The surface that this antibody Fv covers on its target, a DUF7683 domain-containing protein, consists of a short stretch of strand and the loops beside it. Hydrophobic side chains lie there among acidic and polar ones, and backbone groups are available for hydrogen bonding. All structures and binding outcomes described here are predicted by computer rather than measured.

Target sequence: MKYIIEVFEKESELVVFEVNLPEGSDSQLAQIMGWSVPQRGDEGYDLTTSQAAAIEALAGKQFYDSNHVFQLTCNVD

Starting Fv sequence: VH: EVQLQQPGPVLVKPGPSVKISCKASGFTFNDKQMHWVKQSHGKSLEWIGLVSLKNGKTYYNQQFKGKATLTVDTSSSTAYMDLNSLTSEDSAVYYCTRYDSSENVFDVWGTGTTVTVSS VL: QIVLTQSPALMAASPGEKVTITCSVSSSVRGWLLHWYQQKSETSPKPWIYGASNLASGVPVRFSGSGSGTSYSLTISSMEAEDAATYYCQQGYDLPYTFGGGTKLEIK

Predicted structure:
Amino acid sequence: MKYIIEVFEKESELVVFEVNLPEGSDSQLAQIMGWSVPQRGDEGYDLTTSQAAAIEALAGKQFYDSNHVFQLTCNVD
Amino acid sequence: EVQLQQPGPVLVKPGPSVKISCKASGFTFNDKQMHWVKQSHGKSLEWIGLVSLKNGKTYYNQQFKGKATLTVDTSSSTAYMDLNSLTSEDSAVYYCTRYDSSENVFDVWGTGTTVTVSS
Amino acid sequence: QIVLTQSPALMAASPGEKVTITCSVSSSVRGWLLHWYQQKSETSPKPWIYGASNLASGVPVRFSGSGSGTSYSLTISSMEAEDAATYYCQQGYDLPYTFGGGTKLEIK
Repeated sequence: MKYIIEVFEKESELVVFEVNLPEGSDSQLAQIMGWSVPQRGDEGYDLTTSQAAAIEALAGKQFYDSNHVFQLTCNVD
Repeated sequence: EVQLQQPGPVLVKPGPSVKISCKASGFTFNDKQMHWVKQSHGKSLEWIGLVSLKNGKTYYNQQFKGKATLTVDTSSSTAYMDLNSLTSEDSAVYYCTRYDSSENVFDVWGTGTTVTVSS
Repeated sequence: QIVLTQSPALMAASPGEKVTITCSVSSSVRGWLLHWYQQKSETSPKPWIYGASNLASGVPVRFSGSGSGTSYSLTISSMEAEDAATYYCQQGYDLPYTFGGGTKLEIK
């Protein structure tokens, strides 16, 4: 399972940049997102501020701000 | 090999329009974005806008809104930029460039098209 | 929009000299979205350093990049004649994407 944060400009809703999460992030993301079941590989989730902060730690990159919209996408390998 | 081929230099009169092609080869044309950049004579690069190669959606830098129109023909793997109402301020080198979403960088640049708008 | 200011606009260096060029950004961007391109006369730009510090394929190890927030730099540890070019910084953090005005680097 590939996990990608898509970052959107608010007005146009176009993707400005992406964050690729590390391989094998399934269990850490399940804890952060509160998932009780495996993901299918077609999901998209809007992130809360606290979820974004935890994912920044997982990714090793700072990406969160108030000027963009953030969506976690689940993608099959 | 990934390539973006553009036409050679174009000399045009003020007033009409010009359409510049960007023929892509060596990569799958969907799920990518094509961007366009203006380089004025000996000056900085200005981002014009993008077109999604998947669905043809566009976004324009405000400074080029109404000046440039970006389109794509997926059947020929070709992106286009139409510049209308030409003036001497439009004289520049125009590049198409591919955006690599994994590194978030312009990784492949077209050969460039010099547009000269004569007075 | 985010403005990138490069300094110096023009410089020359002798072979073996250390070169540093800077890119000041009008508001904080993420370093991993700050890129450098090299353009030689009569050619298209090409990626040189991406994500502030990662060398593009084929870039000599004498090049390095650093910085964070609003201040970034490109450094050549020992100038060579082939390094003469114009260098542009670019931000991918917010639309519209913007470039610096360029630094033209010449060999003495």

Binder residues carry the prefix H: for the heavy chain or L: for the light chain, and target residues have no prefix. Numbering runs sequentially along each chain and follows no antibody scheme.

The target's strand runs from Val16 to Asn20. One loop region supplies Glu9, Ser12 and Leu14, and another extends from Lys61 to His68. In the starting design, CDR-H2 meets the first region, CDR-H3 meets the strand, and CDR-L1 and CDR-L3 reach from the strand to the loops. Each candidate carries a single change and is compared with the parent, the best design up to that point.

Following L:p.Asp94Glu, the complex shows essentially unchanged predicted binding. In CDR-L3, L:Asp94 hydrogen-bonds to His68 but also lies near the like charge of Glu9. The longer glutamate does neither and only grazes Val16, while H:Tyr59 loses its packing against Glu9. Relief of the repulsion may offset the lost contacts, or none of them may matter much. The parent stands.

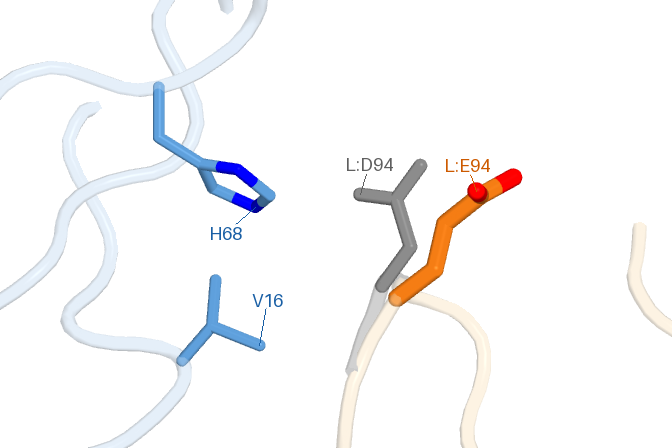
L:p.Asp94Glu near Val16 and His68, with the old side chain in gray, the new one in orange and target residues in blue. Dashes in these pictures mark polar contacts in a single prediction; a bond that most other predictions lack is treated as absent in the text.

Following L:p.Arg30Asn, binding is predicted to be about the same. L:Arg30, in CDR-L1, lies against Gln62 and hydrogen-bonds to the backbone of Gln62 and Tyr64. The shorter asparagine only brushes Phe17, Gln62 and Phe63. Elsewhere, L:Tyr93 gains a hydrogen bond to Asn67, and H:Tyr59 no longer rests on Glu9. The arginine's bonds seem to be worth little overall, as is common where water competes for the same groups. The change is not kept.

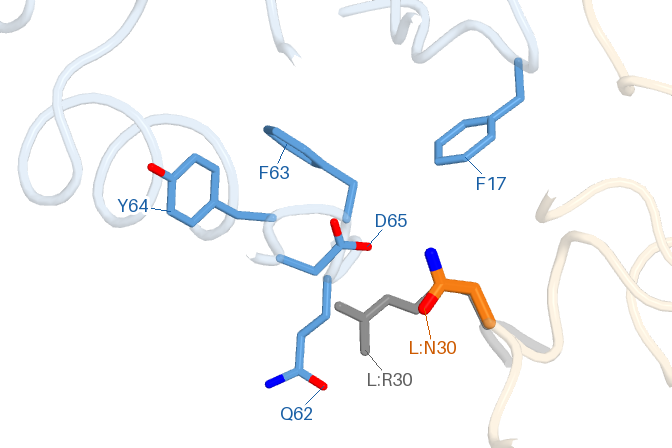
L:p.Arg30Asn with Phe17 and the loop from Gln62 to Asp65.

The predicted consequence of L:p.Trp32Tyr is strengthened binding. L:Trp32, also in CDR-L1, packs against Phe17, Val19, Lys61 and Phe63 and hydrogen-bonds to the Gln62 backbone. Tyrosine preserves all of this except the contact with Phe63, which L:Arg30 takes up. Both side chains combine an aromatic face with a hydrogen-bond donor, but the smaller ring may fit more comfortably between strand and loop and leave room for its neighbor. This candidate becomes the parent.

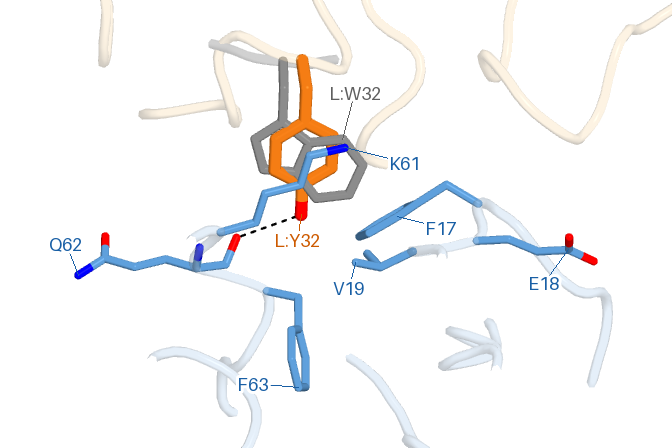
L:p.Trp32Tyr among Phe17, Val19, Lys61, Gln62 and Phe63.

For H:p.Tyr99Thr, predicted affinity is severely compromised. H:Tyr99 reaches from CDR-H3 to hydrogen-bond with the backbone of Val16, whereas threonine makes no lasting contact with the target. The backbone hydrogen bond from H:Ser102 to Asn20 also disappears, as does the packing of L:Leu95 against Leu14. Threonine has a hydroxyl, but probably holds it too close to the main chain to reach the strand. The tyrosine stays.

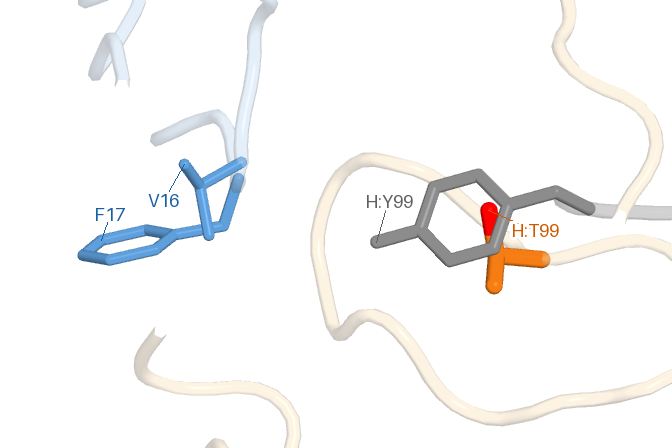
H:p.Tyr99Thr beside Val16 and Phe17.

Looking at L:p.Tyr32Glu, the computed verdict is strongly unfavorable. Glutamate keeps neither the tyrosine's packing against Phe17, Val19 and Lys61 nor its hydrogen bond to the Gln62 backbone, and L:Arg30 slips off Gln62. New contacts between H:Ser101 and Glu18 do not compensate. Although Lys61 might seem to invite an acid, no salt bridge forms. The site appears to need a broad ring over its nonpolar surface, and the change is discarded.

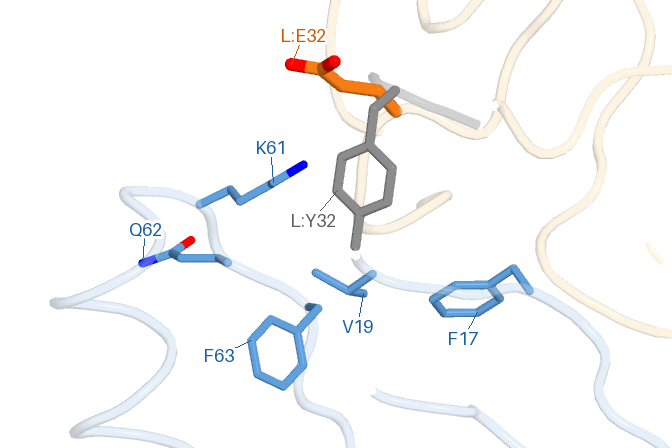
L:p.Tyr32Glu with Phe17, Val19 and the loop from Lys61 to Phe63.

The change L:p.Leu33Met amounts to a large loss in predicted binding. Like leucine, methionine at this CDR-L1 position packs against Phe17. The differences arise next door: L:Tyr32 loses Phe17 and Val19, and L:Arg30 loses Gln62, although H:Lys57 gains contact with Leu14. Leucine's branched shape may brace the loop in a way that the longer, more flexible methionine cannot. The parent is retained.

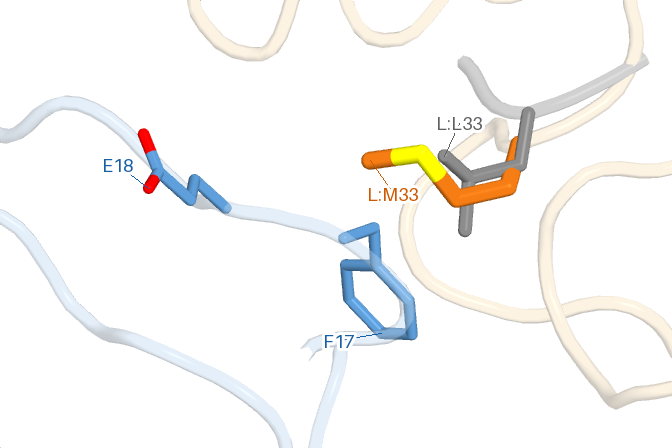
L:p.Leu33Met next to Phe17 and Glu18.

Following L:p.Leu95Asp, the modelled complex shows impaired binding. L:Leu95, in CDR-L3, packs against Glu9, Leu14 and Val16. Aspartate still touches Glu9 and Leu14 and adds a hydrogen bond to Glu9 through its own backbone, but it gives up Val16. L:Asp94 now also sits close to Glu9. The likely cost is the exchange of hydrophobic contact for negative charge beside an acidic residue. The leucine remains.

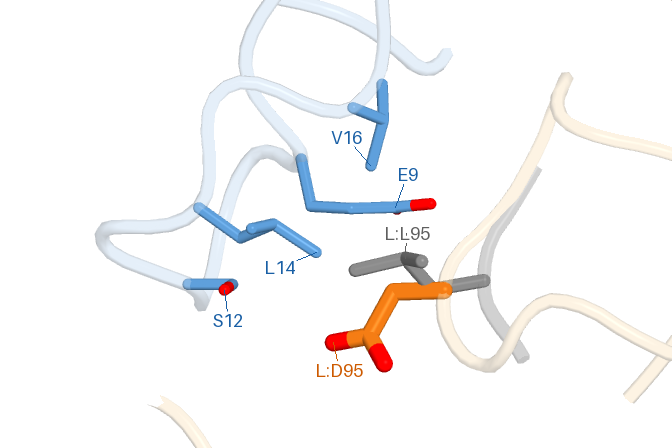
L:p.Leu95Asp among Glu9, Ser12, Leu14 and Val16.

Following L:p.Asp94Glu, this time in the parent carrying L:Tyr32, predicted binding is effectively unaltered. The hydrogen bond to His68 is again lost, and glutamate makes only glancing contact with Val16, Asn67 and His68. Here the aspartate has no close approach to Glu9 to relieve, so the result suggests that its bond to His68 contributes little. The parent does not change.

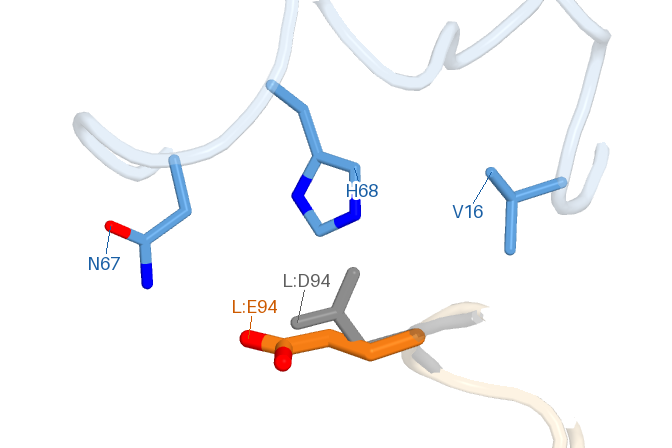
L:p.Asp94Glu near Val16, Asn67 and His68.

The computed consequence of L:p.Leu33Val is greatly weakened binding. Valine still packs against Phe17, and the only other difference is that L:Asp94 lies near Glu9. These contacts do not explain so large an effect. Taken with methionine, the shorter valine suggests that hydrophobicity alone is insufficient and that the position depends on leucine's particular size and shape. The change is dropped.

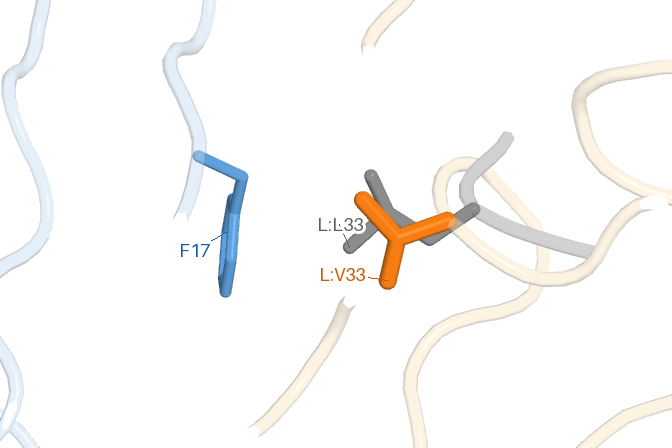
L:p.Leu33Val against Phe17.

For L:p.Arg30Tyr, predicted affinity is improved. In the parent, arginine packs against Gln62 and Phe63 and hydrogen-bonds to the backbone of Gln62 and Tyr64. Tyrosine gives up those bonds but keeps the packing, extends it to Phe17 and hydrogen-bonds to Asp65. L:Tyr93 also gains a bond to Asn67, though that appeared with asparagine at L:30 without any overall benefit. The advantage more plausibly comes from a rigid ring that meets the phenylalanines while offering its hydroxyl to the aspartate. This candidate becomes the parent.

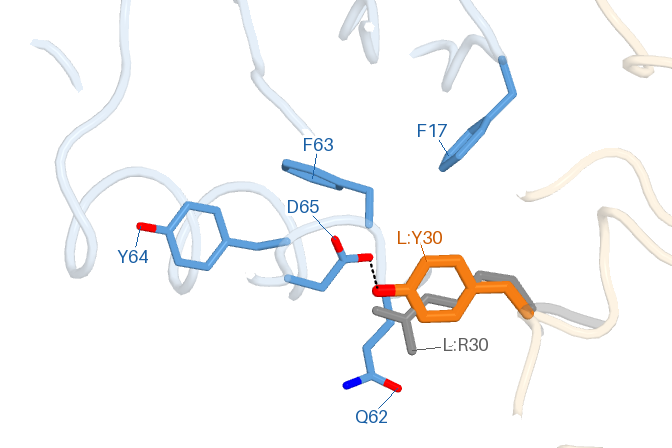
L:p.Arg30Tyr with Phe17, Gln62, Phe63, Tyr64 and Asp65.

Looking at L:p.Tyr93His, the predicted verdict is unfavorable. L:Tyr93, in CDR-L3, packs against Phe17 and His68 and hydrogen-bonds to Asp65 and Asn67, while its backbone bonds to His68. Histidine retains only the backbone interaction. L:Tyr30 also trades its bond to Asp65 for one to the Tyr64 backbone. The smaller, more polar ring apparently cannot span the distance from Phe17 to the loop's polar side chains. The tyrosine is kept.

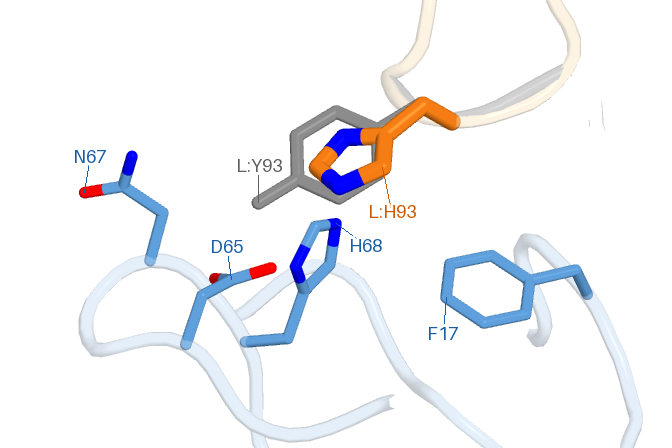
L:p.Tyr93His among Phe17, Asp65, Asn67 and His68.

The change L:p.Gly31Ser makes little difference to predicted binding. Although this CDR-L1 position lies between L:Tyr30 and L:Tyr32, neither glycine nor serine makes steady contact with the target. The loop seems to accept a small side chain here without profiting from it, and the parent stands.

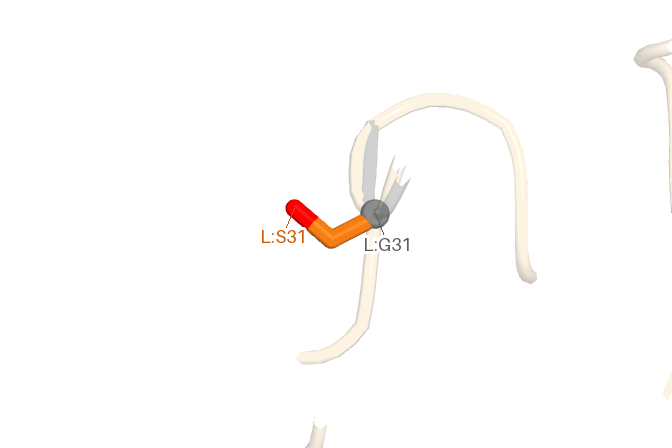
L:p.Gly31Ser, with no target residue near enough to be drawn.

Following L:p.Tyr97Arg, the complex shows much the same computed binding. L:Tyr97, in CDR-L3, hydrogen-bonds to the Val16 backbone; arginine does likewise and also packs against that residue. H:Gln33 and H:Lys57 gain bonds to the backbone of Val15 and Ser12, respectively, and H:Lys57 picks up Leu14 as L:Leu95 loses it. A long side chain with a donor at its tip appears sufficient, and the extra contacts bring no clear benefit. The change is not carried forward.

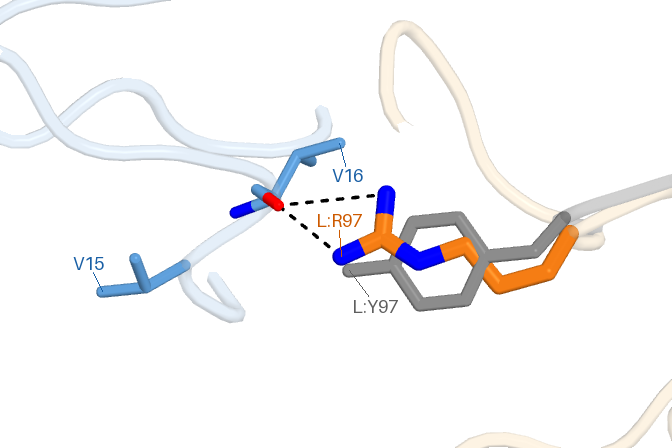
L:p.Tyr97Arg beside Val15 and Val16.

Following L:p.Gly92Ser, binding is predicted to stay about level. Glycine at this CDR-L3 position makes only marginal contact with Val16 and Phe17, and the same is true of serine. There seems to be room for the hydroxyl, but it finds no partner on the target. The parent keeps its glycine.

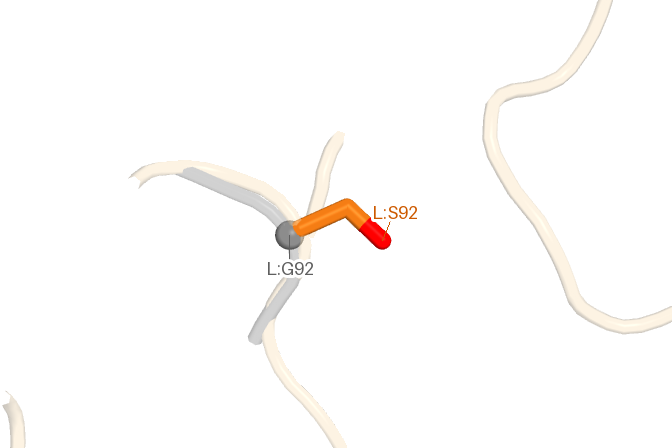
L:p.Gly92Ser, shown without target residues because none is close enough to draw.

The predicted consequence of L:p.Leu33Arg is greatly weakened binding. Leucine rests against Phe17 in the parent, but with arginine the complex cannot be placed reliably, so no new contacts can be described. A long, charged side chain is probably a poor fit for a site that tolerates neither methionine nor valine. The change is discarded.

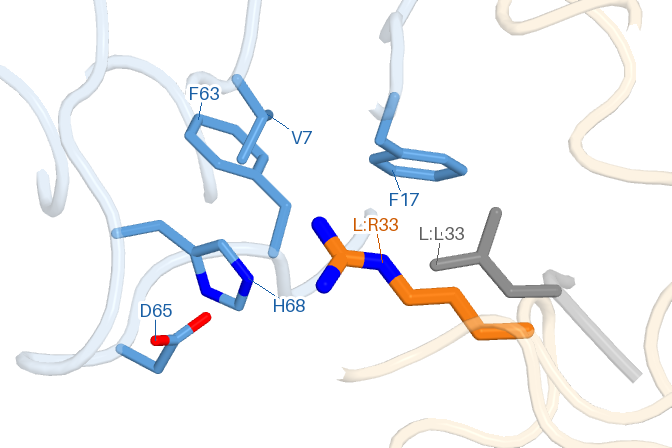
L:p.Leu33Arg in the vicinity of Phe17, Phe63, Asp65 and His68.

For H:p.Tyr99Ser, predicted affinity is compromised. Like threonine, serine loses the bond to the Val16 backbone and has no steady contact of its own. CDR-H3 appears to rearrange: H:Ser101 and H:Ser102 hydrogen-bond to Glu18, and H:Glu103 forms a salt bridge with Lys61. Meanwhile, H:Asn104 loses Phe17 and the Glu18 backbone, and L:Tyr93 loses its backbone bond to His68. The new polar contacts do not seem to replace the tyrosine's reach to the strand, and the parent is retained.

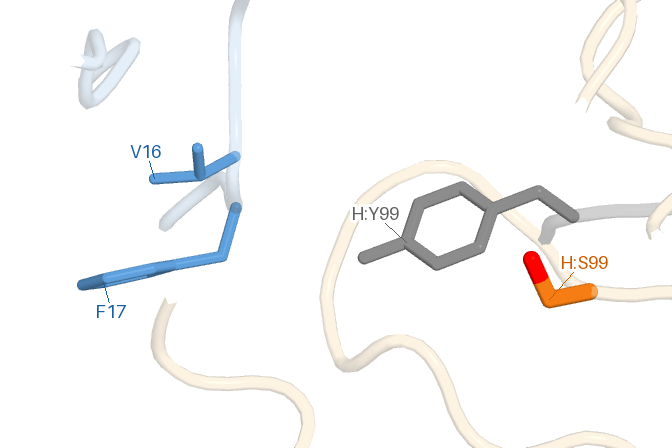
H:p.Tyr99Ser beside Val16 and Phe17.

The best design overall carries L:p.Trp32Tyr and L:p.Arg30Tyr, both in CDR-L1. It is predicted to bind far better than the starting Fv, and its interface is modelled with confidence.

Final Fv sequence: VH: EVQLQQPGPVLVKPGPSVKISCKASGFTFNDKQMHWVKQSHGKSLEWIGLVSLKNGKTYYNQQFKGKATLTVDTSSSTAYMDLNSLTSEDSAVYYCTRYDSSENVFDVWGTGTTVTVSS VL: QIVLTQSPALMAASPGEKVTITCSVSSSVYGYLLHWYQQKSETSPKPWIYGASNLASGVPVRFSGSGSGTSYSLTISSMEAEDAATYYCQQGYDLPYTFGGGTKLEIK

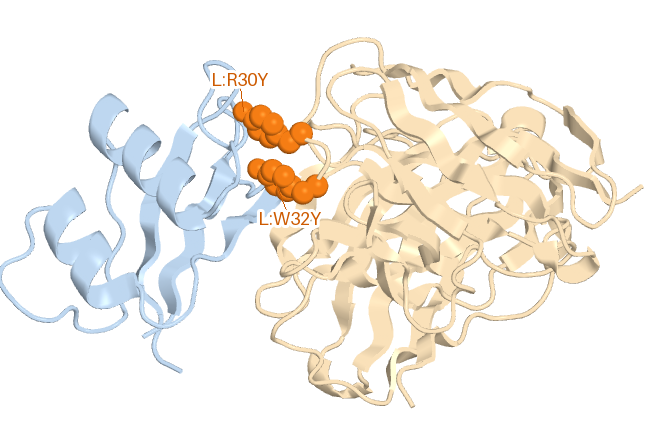
The whole final complex, with the target in pale blue, the binder in pale orange and the side chains that differ from the start as orange spheres.

Against this target, the predictions favor a binder that surrounds Phe17 with aromatic and well-fitted hydrophobic side chains. Tyrosines at L:30, L:32 and L:93 each pack against it while hydrogen-bonding to the adjacent loop, at Asp65, at the Gln62 backbone, and at Asp65 and Asn67, respectively. Leucine is favored at L:33, also against Phe17, and at L:95, over Leu14 and Val16. The Val16 backbone calls for donors with a long reach: tyrosine at H:99, and tyrosine or arginine at L:97. H:Asn104 on the strand and H:Leu50 and H:Tyr59 near Leu14 complete the interface, although their importance is untested.

Serine at L:31 or L:92 and glutamate at L:94 are tolerated without predicted gain. The predictions argue against acids at L:32 and L:95, shorter side chains at H:99 and L:93, and any of the tested replacements for L:Leu33, even the hydrophobic ones.